Scientist: The target is the enterocin A immunity protein, which protects bacteria from their own antimicrobial peptide. The binder is a nanobody, numbered sequentially along its chain.

Target: MGIQNEICTDLLDELNIVKDSDETIMTLKVKNAINEIINRRSYPSHFTNDDIERDLKKLYSNIHDLALYDYNQIGAEGQTSHSSNGTSRTWKDREDCLKGVFAWAGF

Starting nanobody: QVQLQESGGGLVQAGGSLRLSCAASGSISGYSFTTWYRQAPGKQREWVATMDTFGDTTYASSVEGRFTLSRDNAKNTVYLQMNSLKPEDTAVYYCNLFNIGTDYWGQGTQVTVSS

Predicted starting complex, target first:
Amino acid sequence: MGIQNEICTDLLDELNIVKDSDETIMTLKVKNAINEIINRRSYPSHFTNDDIERDLKKLYSNIHDLALYDYNQIGAEGQTSHSSNGTSRTWKDREDCLKGVFAWAGF
Amino acid sequence: QVQLQESGGGLVQAGGSLRLSCAASGSISGYSFTTWYRQAPGKQREWVATMDTFGDTTYASSVEGRFTLSRDNAKNTVYLQMNSLKPEDTAVYYCNLFNIGTDYWGQGTQVTVSS
């Protein structure tokens, strides 16, 4: 199973999403997360579909967490602010989702 | 440059079947997957089904068990077999190809299911 279908299926199941509009939103967030990670990785032009897929599977957590983060932000659109002054956080830092995602440095 | 052409739409009675085609022209290289969406009048676009780069498929809950994706690599074409059609399946159906950071869209094909 390809990484986009694996993550989309996992997130729909984890959140028990069955409403058509929410399924559509999640699918788009997963695709956008993959696109952002591909752009950051800047794979060599000789990479095949299998090469890219193999690397994306190693980045499962980054893709999963980024898509989930962006999905959850839809519900937060109307909030003015939320303090993270040591008591609690409602929102995961988006950049934590991208830790270790650097431009490709190998052959 | 990739161009997509959907076909196979039309008018069908409830309970009937249609097969949509998404034919891609041009060179497709690197990481790609194909997605069907639909948009009914006055509604937002909805995800229908995705075929991944390996040919494995996932479906929206509203169509699972009734719709089936398949692929003919020689013709560079993805098919959506739609069985047990319902009036609520009435929509314009769009094919999307994600290819290594780029989205390609077809113009859409109309499916109308009458009761």

What is the site like?

Colleague: It is mostly helical. The target's Ile34, Ile38, Ile52 and Leu56 offer hydrophobic surface, with Lys31, Glu53 and the N-terminus nearby. All structures and outcomes here are computed, not measured. Each mutant is compared with the parent, the best design so far.

Scientist: What does threonine 50 to glutamine do in CDR2?

Colleague: The calculation strongly disfavors it. Thr50 only grazes the target's Asn5 and Thr27, and the mutant has no reliable pose. Glutamine may be too long here.

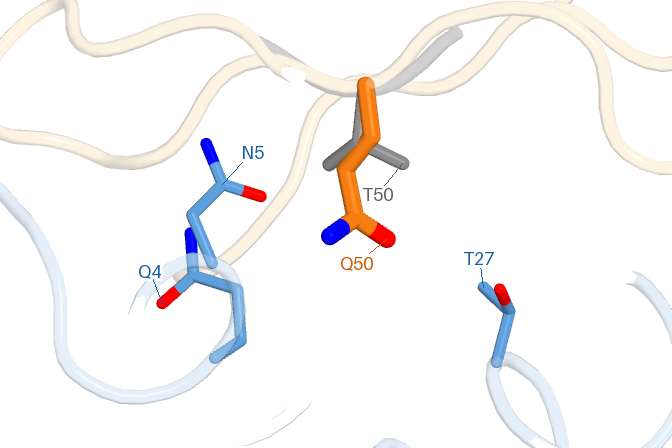
Threonine 50 to glutamine on the parent's pose near target Gln4, Asn5 and Thr27, with old side chains gray, new orange and target residues blue. Dashes in these pictures mark polar contacts in a single prediction; a bond that most other predictions lack is treated as absent in the text.

Scientist: How about tyrosine 31 to glutamine in CDR1, aspartate 56 to tryptophan in CDR2, and isoleucine 100 to phenylalanine with aspartate 103 to tryptophan in CDR3?

Colleague: That mutant is heavily disfavored and cannot be placed confidently. In the parent, Tyr31 covers the target's Ile38, Ile52 and Leu56, Asp56 hydrogen-bonds to its Met1 backbone, and Asp103 forms a salt bridge with its Lys31. Any of these losses could matter.

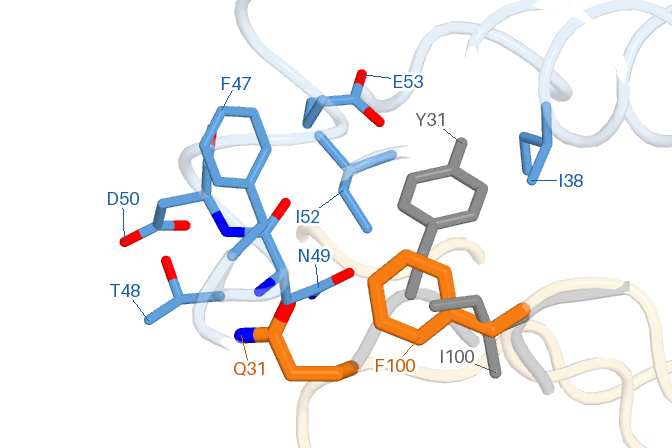
Tyrosine 31 to glutamine and isoleucine 100 to phenylalanine on the parent's pose, near target Ile38, Ile52 and Glu53.

Scientist: And glycine 30 to alanine, tyrosine 31 to lysine, phenylalanine 54 to serine and aspartate 56 to phenylalanine?

Colleague: The calculation goes strongly against them, leaving the pose uncertain. Lysine would bring charge to hydrophobic surface, and serine could hardly match Phe54's packing against the target's Met1, Gly2 and Glu53, but the effects cannot be separated.

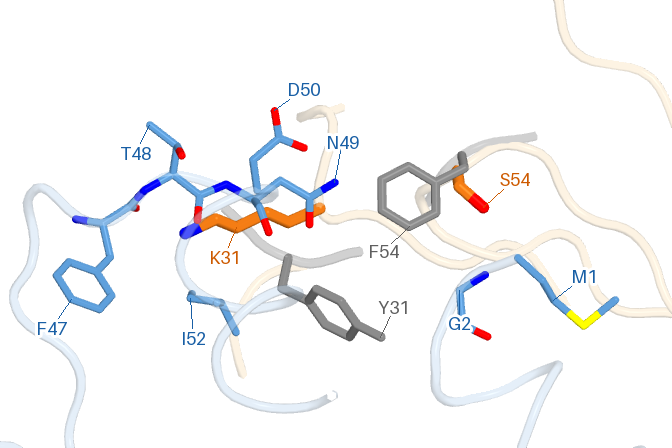
Tyrosine 31 to lysine and phenylalanine 54 to serine on the parent's pose, near target Met1, Gly2 and Ile52.

Scientist: What about phenylalanine 98 to serine with glycine 101 to asparagine, in CDR3?

Colleague: The pair is strongly disfavored, with no dependable pose. Phe98 lies against the target's Lys31, Ile34, Asn35 and Ile38, while Gly101 only brushes its Asn35, so the missing ring is the likelier cause.

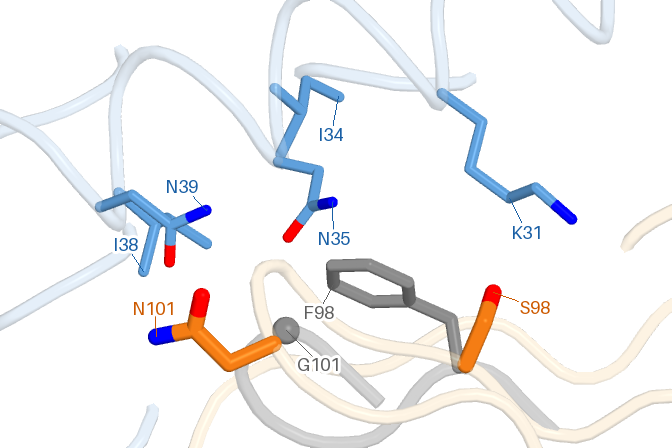
Phenylalanine 98 to serine and glycine 101 to asparagine on the parent's pose, near target Lys31, Asn35 and Ile38.

Scientist: Suppose we combine phenylalanine 33 to leucine in CDR1 with asparagine 96 to aspartate in CDR3?

Colleague: This is also disfavored by a wide margin, and its placement is unclear. Phe33 rests on the target's Gln4 and Lys31. Aspartate could in principle attract that lysine, but the combination shows no benefit.

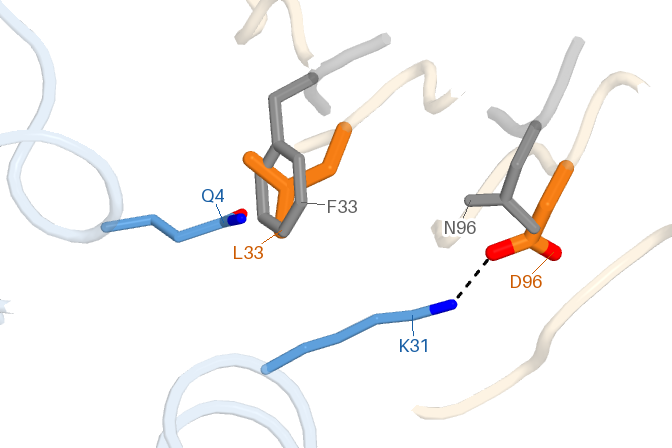
Phenylalanine 33 to leucine and asparagine 96 to aspartate, with target Gln4 and Lys31.

Scientist: And phenylalanine 33 to asparagine, threonine 50 to glutamine, aspartate 52 to methionine and phenylalanine 98 to leucine?

Colleague: The calculation strongly disfavors them and settles on no pose. Methionine cannot reproduce Asp52's hydrogen bonds to the target's Asn5 and Gly2 backbone, though the glutamine was already damaging alone.

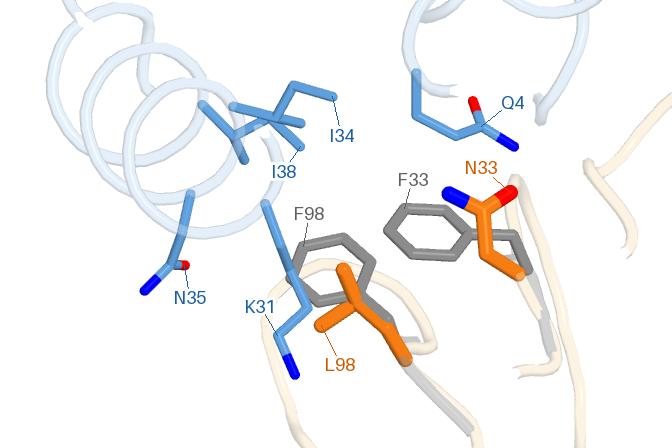
Phenylalanine 98 to leucine and phenylalanine 33 to asparagine on the parent's pose, near target Gln4, Lys31 and Ile34.

Scientist: What of isoleucine 28 to threonine with tyrosine 31 to tryptophan, in CDR1?

Colleague: This mutant is favored and becomes the parent. Trp31 keeps tyrosine's contacts, including a hydrogen bond to the target's Glu53, reaches its Ile3 and Ile34, and adds a backbone hydrogen bond to its Asn49. The binder's Phe98 loses touch with target Ile38. Position 28 makes no steady contact, so the larger ring probably helps, though it is not isolated.

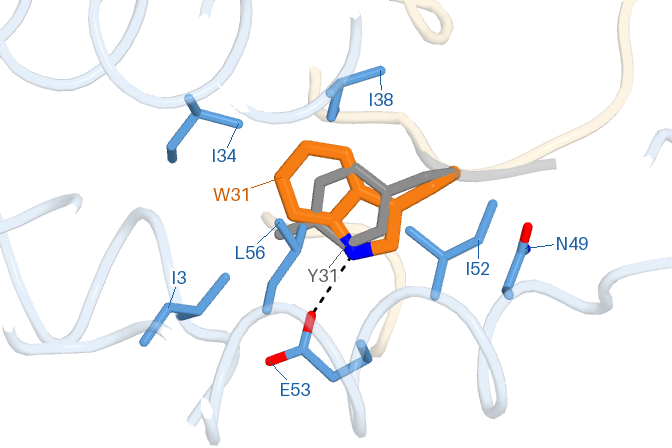
Tyrosine 31 to tryptophan among target Ile3, Ile34, Ile38, Asn49 and Glu53.

Scientist: What does phenylalanine 98 to leucine do alone?

Colleague: It is sharply disfavored. Leucine still touches the target's Asn35 but loses its Lys31, and contacts shift elsewhere. A flat ring probably covers lysine's long side chain better.

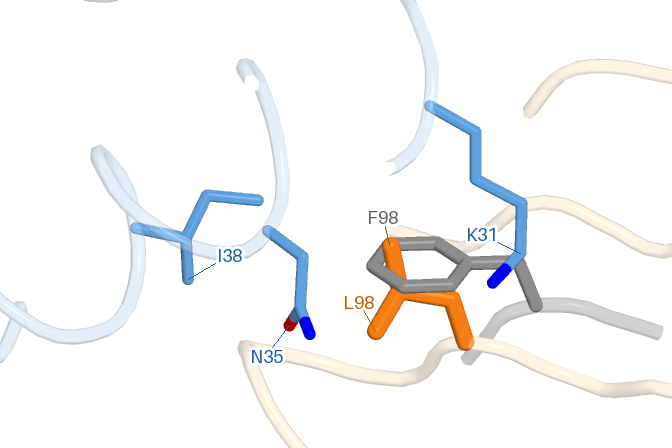
Phenylalanine 98 to leucine beside target Lys31, Asn35 and Ile38.

Scientist: How about glycine 30 to arginine, phenylalanine 54 to leucine, phenylalanine 98 to alanine and isoleucine 100 to glutamate?

Colleague: The calculation heavily disfavors the set, which has no trustworthy pose. The ring at 98 is gone, and a charge replaces Ile100 beside the target's hydrophobic Ile38. Individual effects remain hidden.

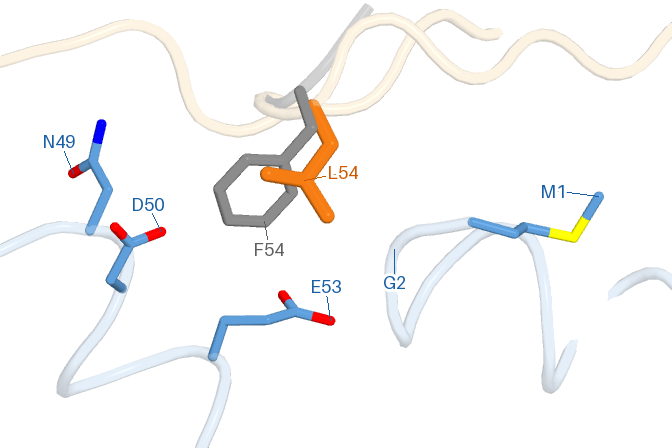
Phenylalanine 54 to leucine on the parent's pose, near target Met1, Gly2 and Glu53.

Scientist: And tryptophan 31 to leucine, threonine 53 to glutamine, isoleucine 100 to methionine and aspartate 103 to glutamine?

Colleague: Together they are strongly disfavored, with the docking unresolved. Leucine offers less surface than Trp31, and neutral Gln103 cannot form the salt bridge to the target's Lys31. Either might contribute.

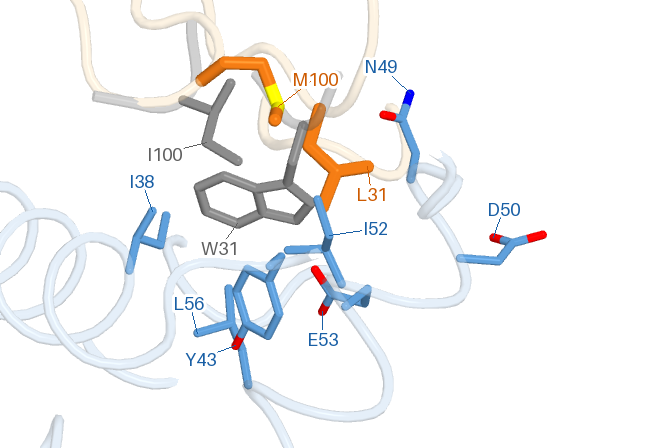
Tryptophan 31 to leucine and isoleucine 100 to methionine on the parent's pose, near target Ile38, Ile52 and Leu56.

Scientist: What about threonine 50 to glycine?

Colleague: That is greatly disfavored, and no convincing pose emerges. Thr50's faint contacts with the target's Gln4, Asn5 and Thr27 don't explain it. Since glutamine also fares badly, threonine's branched shape may support the binder's own strand.

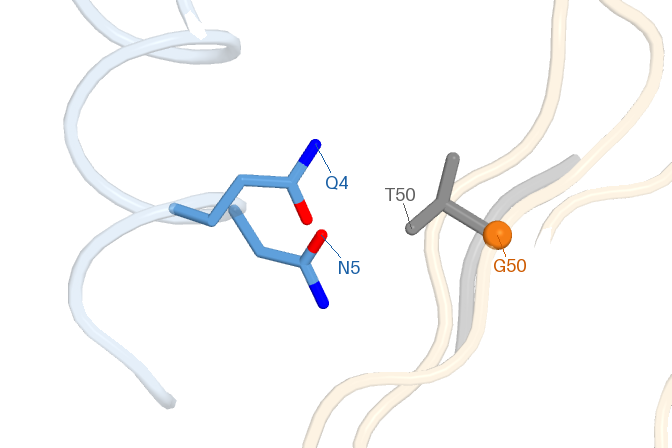
Threonine 50 to glycine near target Gln4 and Asn5.

Scientist: And phenylalanine 54 to leucine by itself?

Colleague: The calculation favors it, making this the parent. Leucine settles against the target's Gly2, whereas the ring lay on its Glu53. The binder's Thr50 gains packing and a backbone hydrogen bond with target Asn5, suggesting that the smaller residue lets CDR2 sit closer.

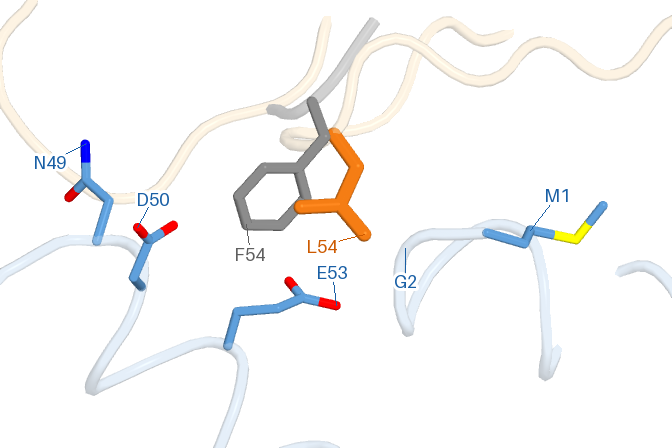
Phenylalanine 54 to leucine near target Met1, Gly2 and Glu53.

Scientist: What does tryptophan 31 to phenylalanine do?

Colleague: It is neither favored nor disfavored, so tryptophan stays. Phenylalanine keeps the hydrophobic contacts but loses packing on the target's Asn49 and the hydrogen bond to its Glu53. That bond appears dispensable.

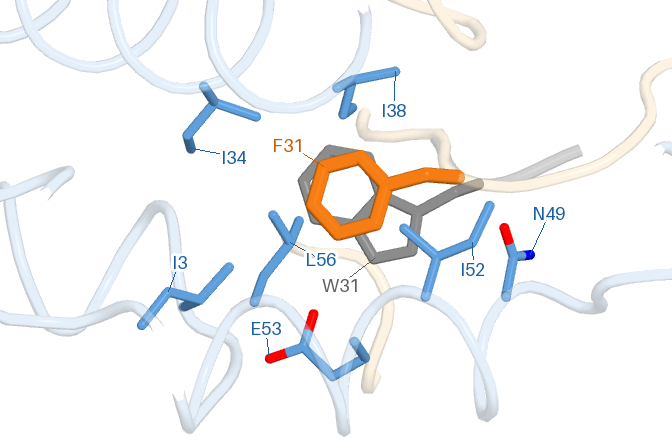
Tryptophan 31 to phenylalanine among target Ile3, Ile38, Asn49, Ile52 and Glu53.

Scientist: And aspartate 56 to asparagine?

Colleague: Despite the similar shape, it is strongly disfavored. Asparagine still touches the target's Met1 and keeps the backbone hydrogen bond to its Asn5, but the bond to the Met1 backbone disappears. Aspartate's negative charge may suit the positive N-terminus.

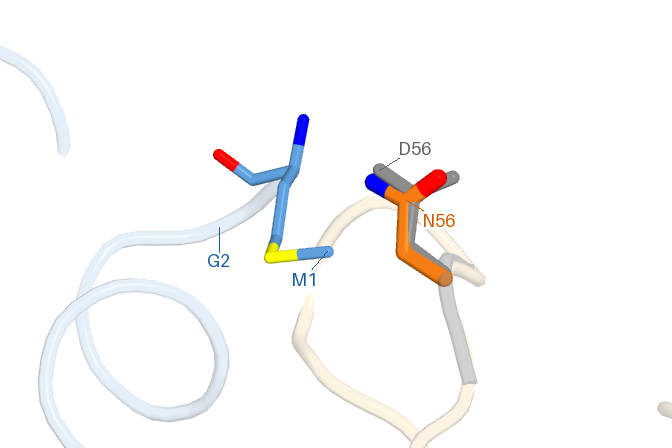
Aspartate 56 to asparagine beside target Met1 and Gly2.

Scientist: What about phenylalanine 33 to leucine alone?

Colleague: The calculation disfavors it by a large margin. Leucine leaves the target's Gln4 and Lys31 for its Asn32, and binder positions 30, 31 and 50 lose backbone hydrogen bonds. The ring seems to hold the whole binder in position.

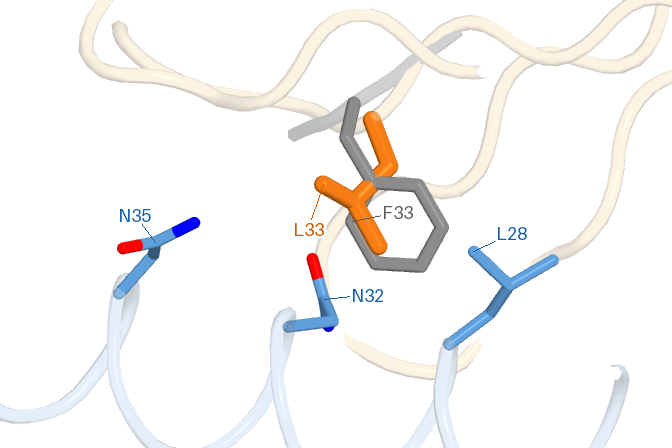
Phenylalanine 33 to leucine, with the parent overlaid on the mutant's pose, near target Leu28, Asn32 and Asn35.

Scientist: And tryptophan 31 to tyrosine, with threonine 53 to serine, threonine 57 to valine and threonine 58 to isoleucine in CDR2?

Colleague: This combination is favored and carried forward. Where Thr53 barely reached the target, Ser53 hydrogen-bonds to its Glu53 and, through backbone, its Asn49. The backbone bond from binder Gly30 to that asparagine gives way to one from Ser32. Tyr31 covers less than tryptophan and loses its hydrogen bonds. Ile58 keeps only packing on target Asn5, which Val57 merely grazes. No single replacement can take the credit.

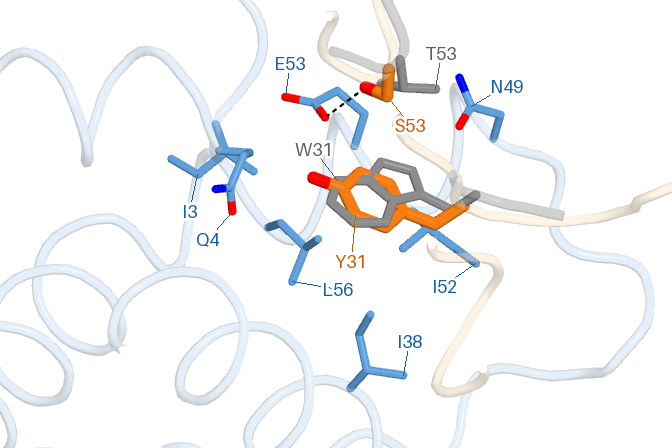
Tryptophan 31 to tyrosine and threonine 53 to serine, near target Ile38, Asn49, Ile52 and Glu53.

Scientist: Which design is best overall?

Colleague: That last mutant, which the calculation favors far above the start, with a confidently predicted interface. It carries Thr28, Ser53, Leu54, Val57 and Ile58.

Final nanobody: QVQLQESGGGLVQAGGSLRLSCAASGSTSGYSFTTWYRQAPGKQREWVATMDSLGDVIYASSVEGRFTLSRDNAKNTVYLQMNSLKPEDTAVYYCNLFNIGTDYWGQGTQVTVSS

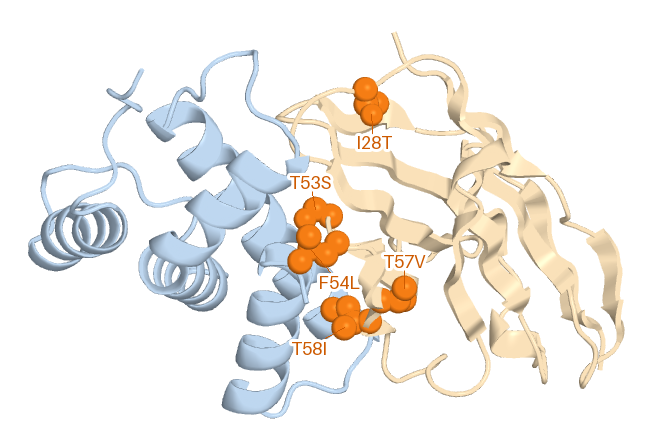
The final complex, with the target pale blue, the binder pale orange and side chains differing from the start as orange spheres.

Scientist: So what does this target want?

Colleague: The predictions favor an aromatic ring at binder position 31 over the target's hydrophobic patch, and phenylalanines at 33 and 98 against its Lys31. Near the target's N-terminus, they favor Thr50, Leu54 and a negative Asp56. The binder's Asp52 and Asp103 keep their polar contacts, and framework Trp47 packs against target Glu23, Thr24 and Thr27, though none was changed alone. Ser53 and Ile58 are supported only in combination. The predictions argue against shrinking 33 or 98 to leucine, neutralizing 56, or putting glycine or glutamine at 50.